# A helical minibinder against Csm2

The surface covered by the binder is a helical face of the CRISPR system Cms protein Csm2 from Eubacteriales, where two tyrosines, a leucine and a valine lie among lysine and arginine side chains. The binder is a 65-residue minibinder. All structures were computed, and every statement about binding is a prediction from a modeled interface rather than a measurement.

Target sequence: MKLTEENYVEIAEQVIKKLHEEKNQKGQPIGIVTTSKIRNLLSMTANIYNDVVNTKSEHLSNEVIGRINYLKLRFVYEAGREQKVKRLVETAQILQCLDAIKGSRSQYILFSRYMEALVAYRKFYEKDE

Starting binder: QSAEAIALRRFLRLARNVFRSAKAKGDRAMMNDVLDMMAAMIERYKDFKGPELENLKEAFAEFSQ

Co-folded model of the target and the binder:
Amino acid sequence: MKLTEENYVEIAEQVIKKLHEEKNQKGQPIGIVTTSKIRNLLSMTANIYNDVVNTKSEHLSNEVIGRINYLKLRFVYEAGREQKVKRLVETAQILQCLDAIKGSRSQYILFSRYMEALVAYRKFYEKDE
Amino acid sequence: QSAEAIALRRFLRLARNVFRSAKAKGDRAMMNDVLDMMAAMIERYKDFKGPELENLKEAFAEFSQ
């Protein structure tokens, strides 16, 4: 999925609404991964974001592209460990969004903002208890 | 093909890329982090029946040398 400045906020809300509304086979709400866990995933994106915003070139360096590949690896790993992370990664199409970056600075920045929007809407729709 | 097979193949492809890049840079901390993730994935998927787990085990053994 390729994010745009016009769509990423709406997509993030639609993703969170879907996760919030999903129920198991017994009709019970499944819930969204905890705020603590989603913030840990976000912190990985934020570290790269700091380096990216300090770059002037629209084409990201091979070093930054390597960091994005590590981020993809972390998302696949975390999705394999925890079902609610898997639901988030799949419903938000996080790996597809990361693949669509293709070394583009502006696309990585949009991805980071998308992750922030997911966190914000998750906090809006569900409480951590 | 199963969701587990897809996940294992994608994980291994990324793990190879990240490990080899870290090795070329001499980044031992990153190399060890990838190995830890591979070991955890092997344990997590130990009951999976298919070549994807065996491929992951082979890569883990190779990278652990």
């Amino acid at each position: 999925m390729k994010l745009t400045e016009e769509n990423y906020v709406e997509i993030a809300e639609q993703v969170i609404k879907k996760l919030h509304e999903e129920k198991n086979q017994k009709g019970q709400p499944i819930g969204i991964v905890t705020t603590s866990k989603i913030r840990n995933l976000l912190s990985m994106t934020a570290n790269i974001y700091n380096d990216v915003v300090n770059t002037k070139s629209e084409h990201l360096s091979n070093e930054v592209i390597g960091r994005i590949n590590y981020l993809k690896l972390r998302f696949v790993y975390e999705a394999g460990r925890e079902q609610k992370v898997k639901r988030l990664v799949e419903t938000a199409q996080i790996l597809q969004c990361l693949d669509a970056i293709k070394g583009s600075r502006s696309q990585y920045i949009l991805f980071s903002r998308y992750m922030e929007a997911l966190v914000a809407y998750r906090k809006f729709y569900e409480k951590d208890e | 093909q199963s969701a587990e097979a897809i996940a294992l193949r994608r994980f291994l492809r990324l793990a190879r890329n990240v490990f080899r890049s870290a090795k070329a840079k001499g980044d031992r901390a990153m190399m060890n982090d990838v190995l830890d993730m591979m070991a955890a994935m092997i344990e997590r998927y130990k009951d999976f029946k298919g070549p994807e787990l065996e491929n992951l085990k082979e890569a883990f053994a190779e990278f652990s040398q």

In the starting model, binder helix 1 laid R10, F11, L14 and V18 along a target strip that included Y70, L73 and V76. On helix 2, M30 and D33 met target Y70, while M37, A40 and M41 gathered around target Y77, and R44 hydrogen-bonded to the backbone of target G80. Below, residues numbered 69 or higher belong to the target and the rest to the binder. Each trial edited the template, meaning the best design so far.

## Trial 1. L14Q and M37W

Carrying L14Q and M37W, the binder was predicted to attach far less firmly than the template. L14 had rested against K72 and L73, and M37 against L73, R74 and Y77, but the variant could not be placed reliably. A polar amide and a bulky indole could each have disturbed this largely nonpolar center. Both edits were discarded.

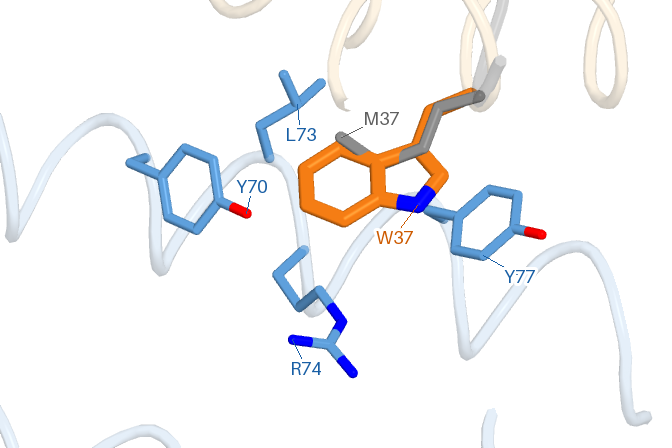
M37W beside target Y70, L73, R74 and Y77, with the old side chain gray, the new one orange and target residues blue. Here and below, any dashes link polar atoms that lie close in one sampled model; some don't hold up in repeat predictions, and the text doesn't count them.

## Trial 2. F11L

The binder with F11L was a predicted hit comparable to the template. On helix 1, leucine kept the phenylalanine's contacts with L73 and V76 but lost Y77, while binder M41 gained G80. An aromatic ring thus seemed dispensable here when another sizeable hydrophobe replaced it. The template kept F11.

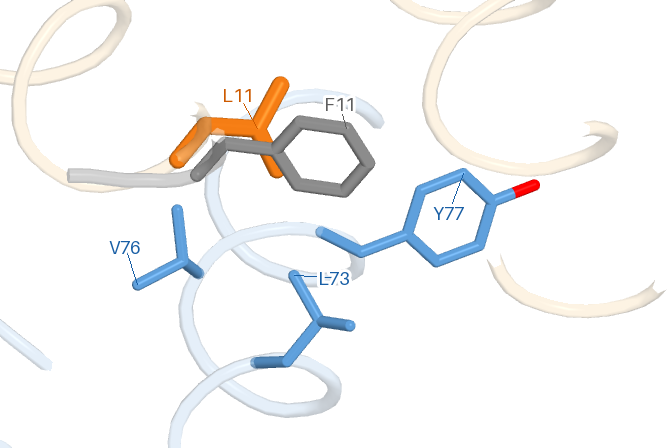
F11L with target L73, V76 and Y77.

## Trial 3. A29P and A40V

Following A29P and A40V on helix 2, predicted affinity increased. Position 29 had no lasting target contact as either residue. V40 retained the alanine's contact with Y77 and also reached R81, plausibly filling space with its branched side chain, although neither edit was tested alone. This variant became the template.

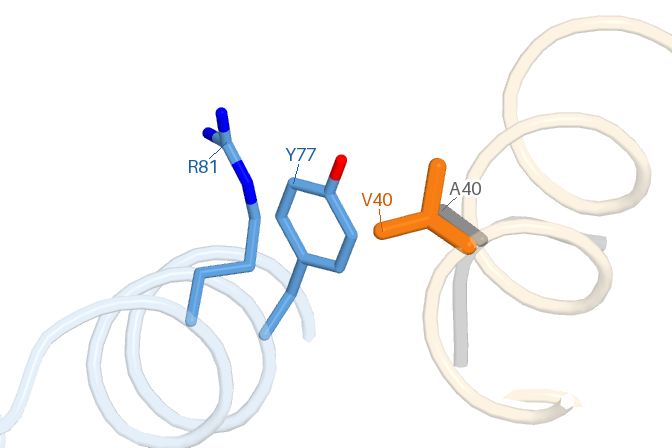
A40V with target Y77 and R81.

## Trial 4. M31Q

The M31Q variant roughly matched the template in predicted binding. Neither side chain engaged the target consistently from this helix 2 position, which probably explains why a polar replacement was tolerated. M31 was retained.

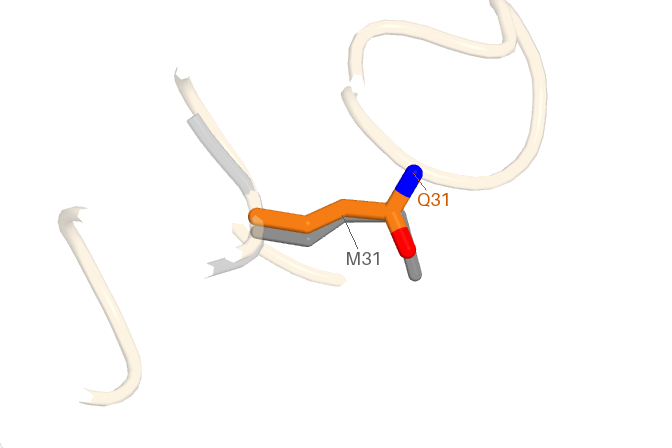
M31Q, with no target residue close enough to draw.

## Trial 5. V18T and Y45R

The mutant with V18T and Y45R looked like a large step backward in modeled binding. On helix 1, threonine kept Y70 and L73 but lost N69. On helix 2, where Y45 had only grazed G80, arginine hydrogen-bonded to its backbone, and binder R44 gained packing and a backbone hydrogen bond with R81.

These gains may have been outweighed by a hydroxyl placed against nonpolar surface, or by added positive charge near R81. Neither edit was kept.

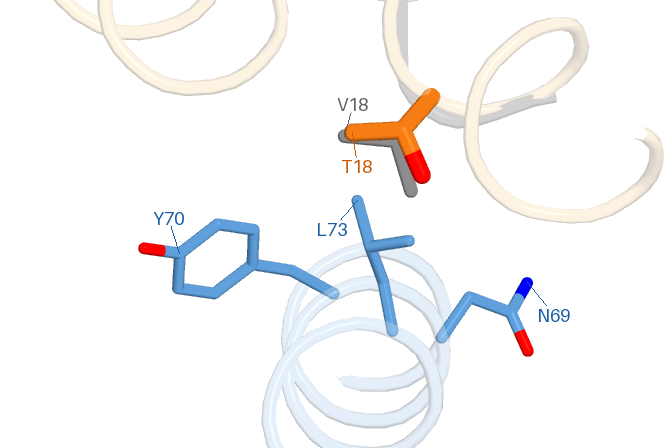
V18T with target N69, Y70 and L73.

## Trial 6. A15Q

With A15Q, the binder was expected to hold the target much less firmly. The helix 1 alanine had just brushed L73, whereas glutamine hydrogen-bonded to Y70 in a different binding pose. The original arrangement probably lacked room for the longer, polar side chain. A15 stayed.

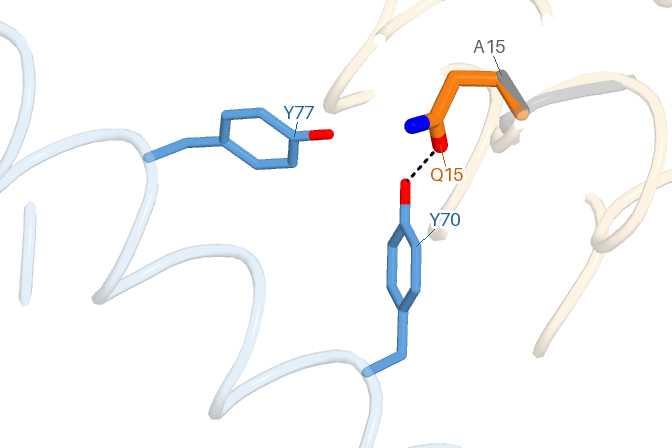
A15Q with target Y70 and Y77, the old binder laid onto the new pose.

## Trial 7. R10G and D33K

R10G with D33K gave a far weaker predicted hit than the template. R10 had lain across V76 and L95, but glycine scarcely reached V76 and may also have loosened helix 1. K33 leaned on Y70 without the aspartate's hydrogen bond, and binder M37 gained contact with that tyrosine. Either loss could have been responsible, and the pair was dropped.

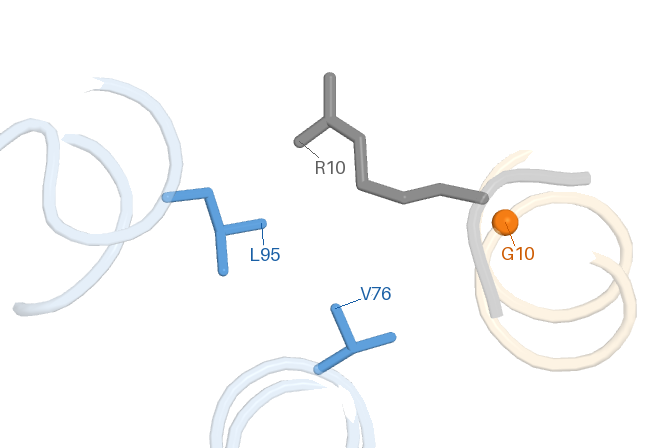
R10G with target V76 and L95.

## Trial 8. M37E

Predicted affinity decreased sharply after M37E, and no dependable pose emerged. Methionine had fitted among L73, R74 and Y77, where burying a carboxylate would probably be costly despite the nearby arginine. Together with trial 1, this suggested a preference for a flexible hydrophobe of moderate size. M37 remained.

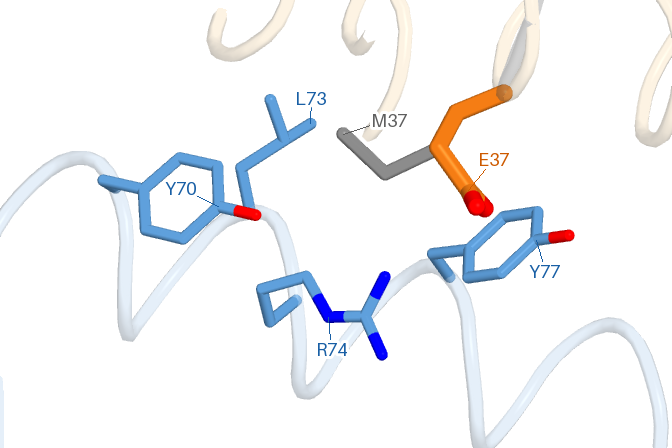
M37E with target Y70, L73, R74 and Y77, the variant laid onto the earlier design's pose.

## Trial 9. D33V

The D33V variant underperformed the template by a wide margin in predicted binding. Valine cannot hydrogen-bond through its side chain, and it only skimmed Y70. Lysine had forfeited the same bond in trial 7, so both results were consistent with a need for an acceptor facing the tyrosine hydroxyl. D33 was preserved.

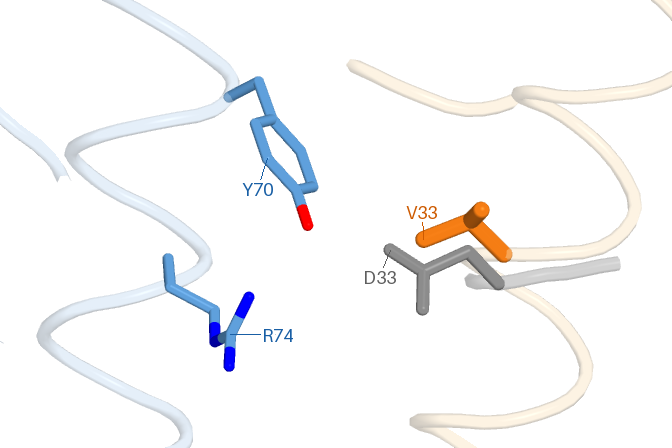
D33V with target Y70 and R74.

## Trial 10. V34A

In the predictions, V34A amounted to a major setback. The valine's slight contact with L73 disappeared, binder V40 lost R81, and binder M37 gained Y70. So faint a direct contact hardly explains the result, though V34 may have braced helix 2 and positioned its neighbors. The edit was rejected.

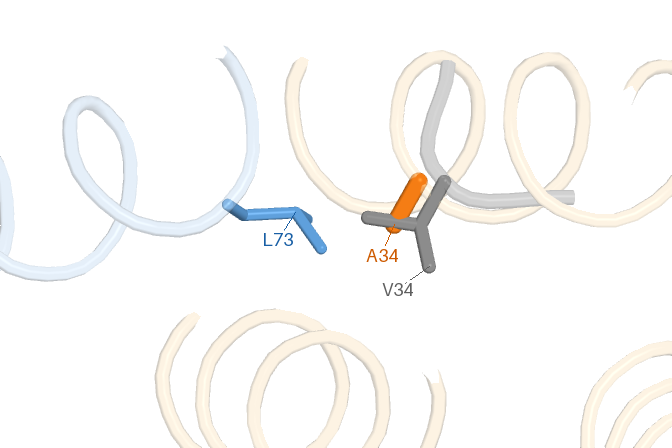
V34A with target L73.

## Trial 11. R10K and L14M

Carrying R10K and L14M, the binder was predicted to attach about as firmly as the template. Lysine kept V76 but gave up L95, and methionine reproduced the leucine's packing, which in this template covered K72, L73 and V76. Both edits preserved a long aliphatic segment, unlike the earlier glycine and glutamine, and this may explain the tolerance. The template was unchanged.

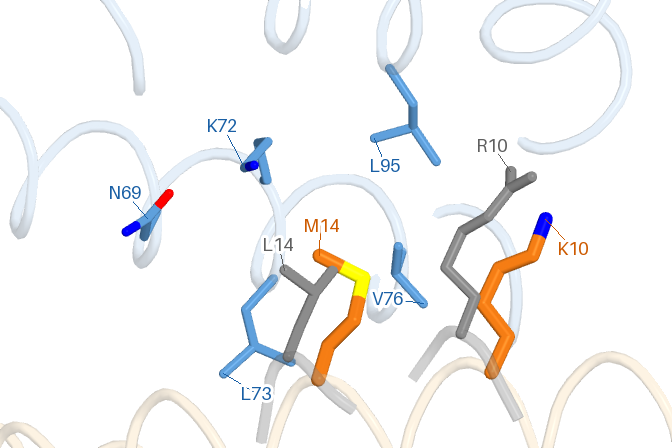
L14M and R10K with target N69, K72, L73, V76 and L95.

## Trial 12. F11A and A15V

The binder with F11A and A15V was a much weaker predicted hit, and its placement was uncertain. Alanine removed the ring that had spanned L73, V76 and Y77, while valine added bulk at the apparently tight position beside L73. A cavity, a clash or both could have resulted. Neither edit went forward.

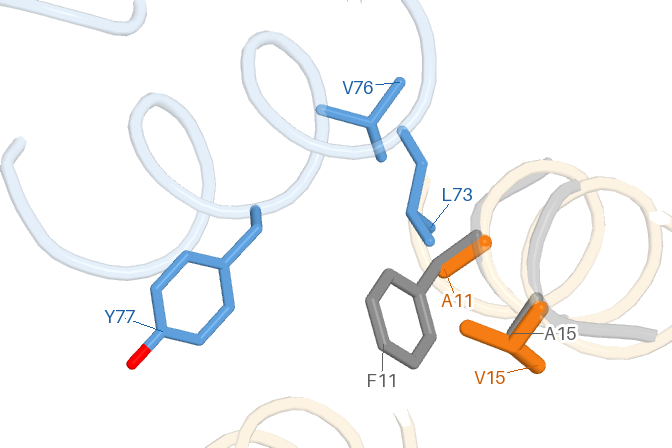
F11A and A15V with target L73, V76 and Y77, the variant laid onto the earlier design's pose.

## Trial 13. A3H

Predicted affinity was essentially maintained following A3H. Near the start of helix 1, both residues made only glancing contact with K86, so the imidazole apparently found little to engage. A3 was left in place.

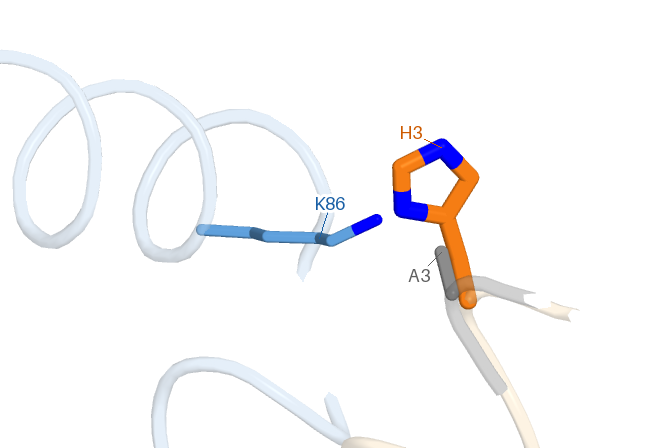
A3H with target K86.

## Trial 14. A7L

The A7L variant outperformed the template in predicted binding. Alanine had hardly reached V76, whereas leucine lay against V76, G80 and K86, and binder Y45 now also packed against G80. Since glycine has no side chain, it probably left room for leucine to extend the nonpolar strip of helix 1. This variant became the template.

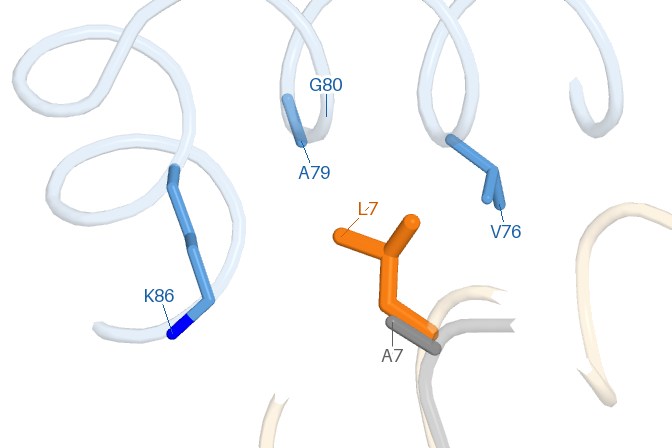
A7L with target V76, A79, G80 and K86.

## Trial 15. R16Q

Computationally, R16Q looked like an even exchange. This helix 1 position had no persistent target contact before or after, so its charge appeared to matter little. R16 was kept.

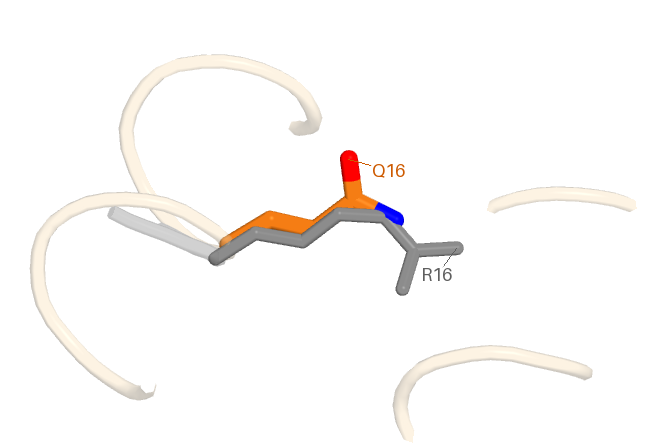
R16Q, with no target residue close enough to draw.

## Trial 16. R20Y and R44K

With R20Y and R44K, the binder was expected to attach with about equal firmness. Position 20 stayed clear of the interface. R44 by now only brushed G80 and R81, and although lysine packed against R81, that peripheral contact brought no evident benefit. The template stood.

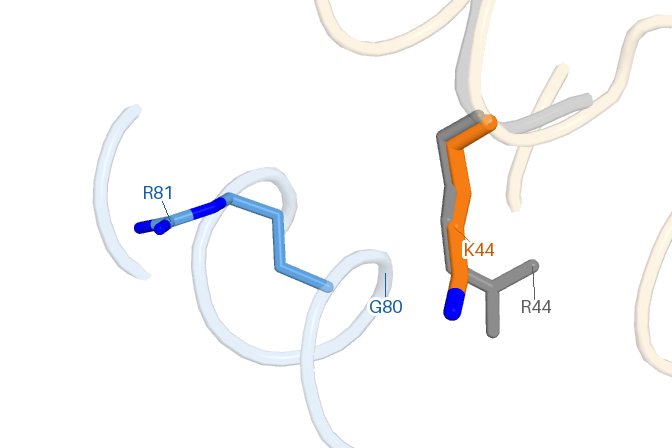
R44K with target G80 and R81.

## What the target asks of a binder

The best design came from trial 14 and carried A7L, A29P and A40V. It was predicted to bind far better than the starting design, with a confidently modeled interface.

Final binder: QSAEAILLRRFLRLARNVFRSAKAKGDRPMMNDVLDMMAVMIERYKDFKGPELENLKEAFAEFSQ

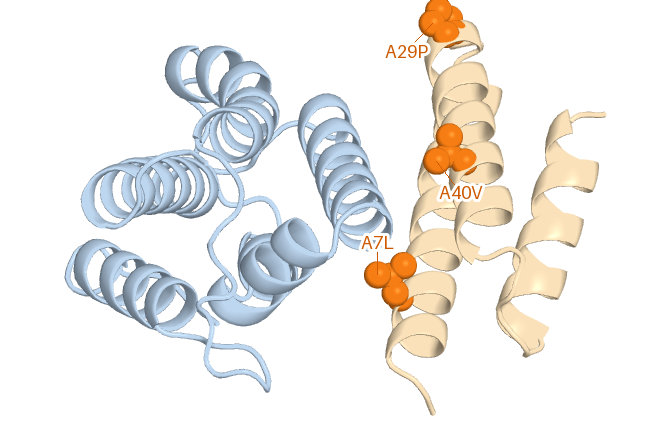
The final complex, with the target pale blue, the binder pale orange and side chains that differ from the start as orange spheres.

The predictions favor continuous nonpolar cover over target L73, V76 and Y77. On binder helix 1, this means leucine at 7, phenylalanine or leucine at 11, leucine or methionine at 14, valine at 18, and a long side chain such as arginine or lysine at 10. On helix 2, they favor M37 at the center with V34 behind it, and V40 and M41 against Y77, although V40 was only introduced alongside P29 and M41 was never varied. Binder D33 supplies the favored hydrogen bond to target Y70, and Y45 meets the backbone of target G80.

The predictions argue against burying charge at binder position 37, enlarging A15, shrinking V34 or replacing the acceptor at 33. Paired edits also cast doubt on polar residues at 14 and 18, very small ones at 10 and 11, tryptophan at 37 and arginine at 45. Positions 3, 16, 20, 31 and 44 tolerated the edits tried. On this surface, the models favored filling nonpolar space at the rim while leaving the center intact.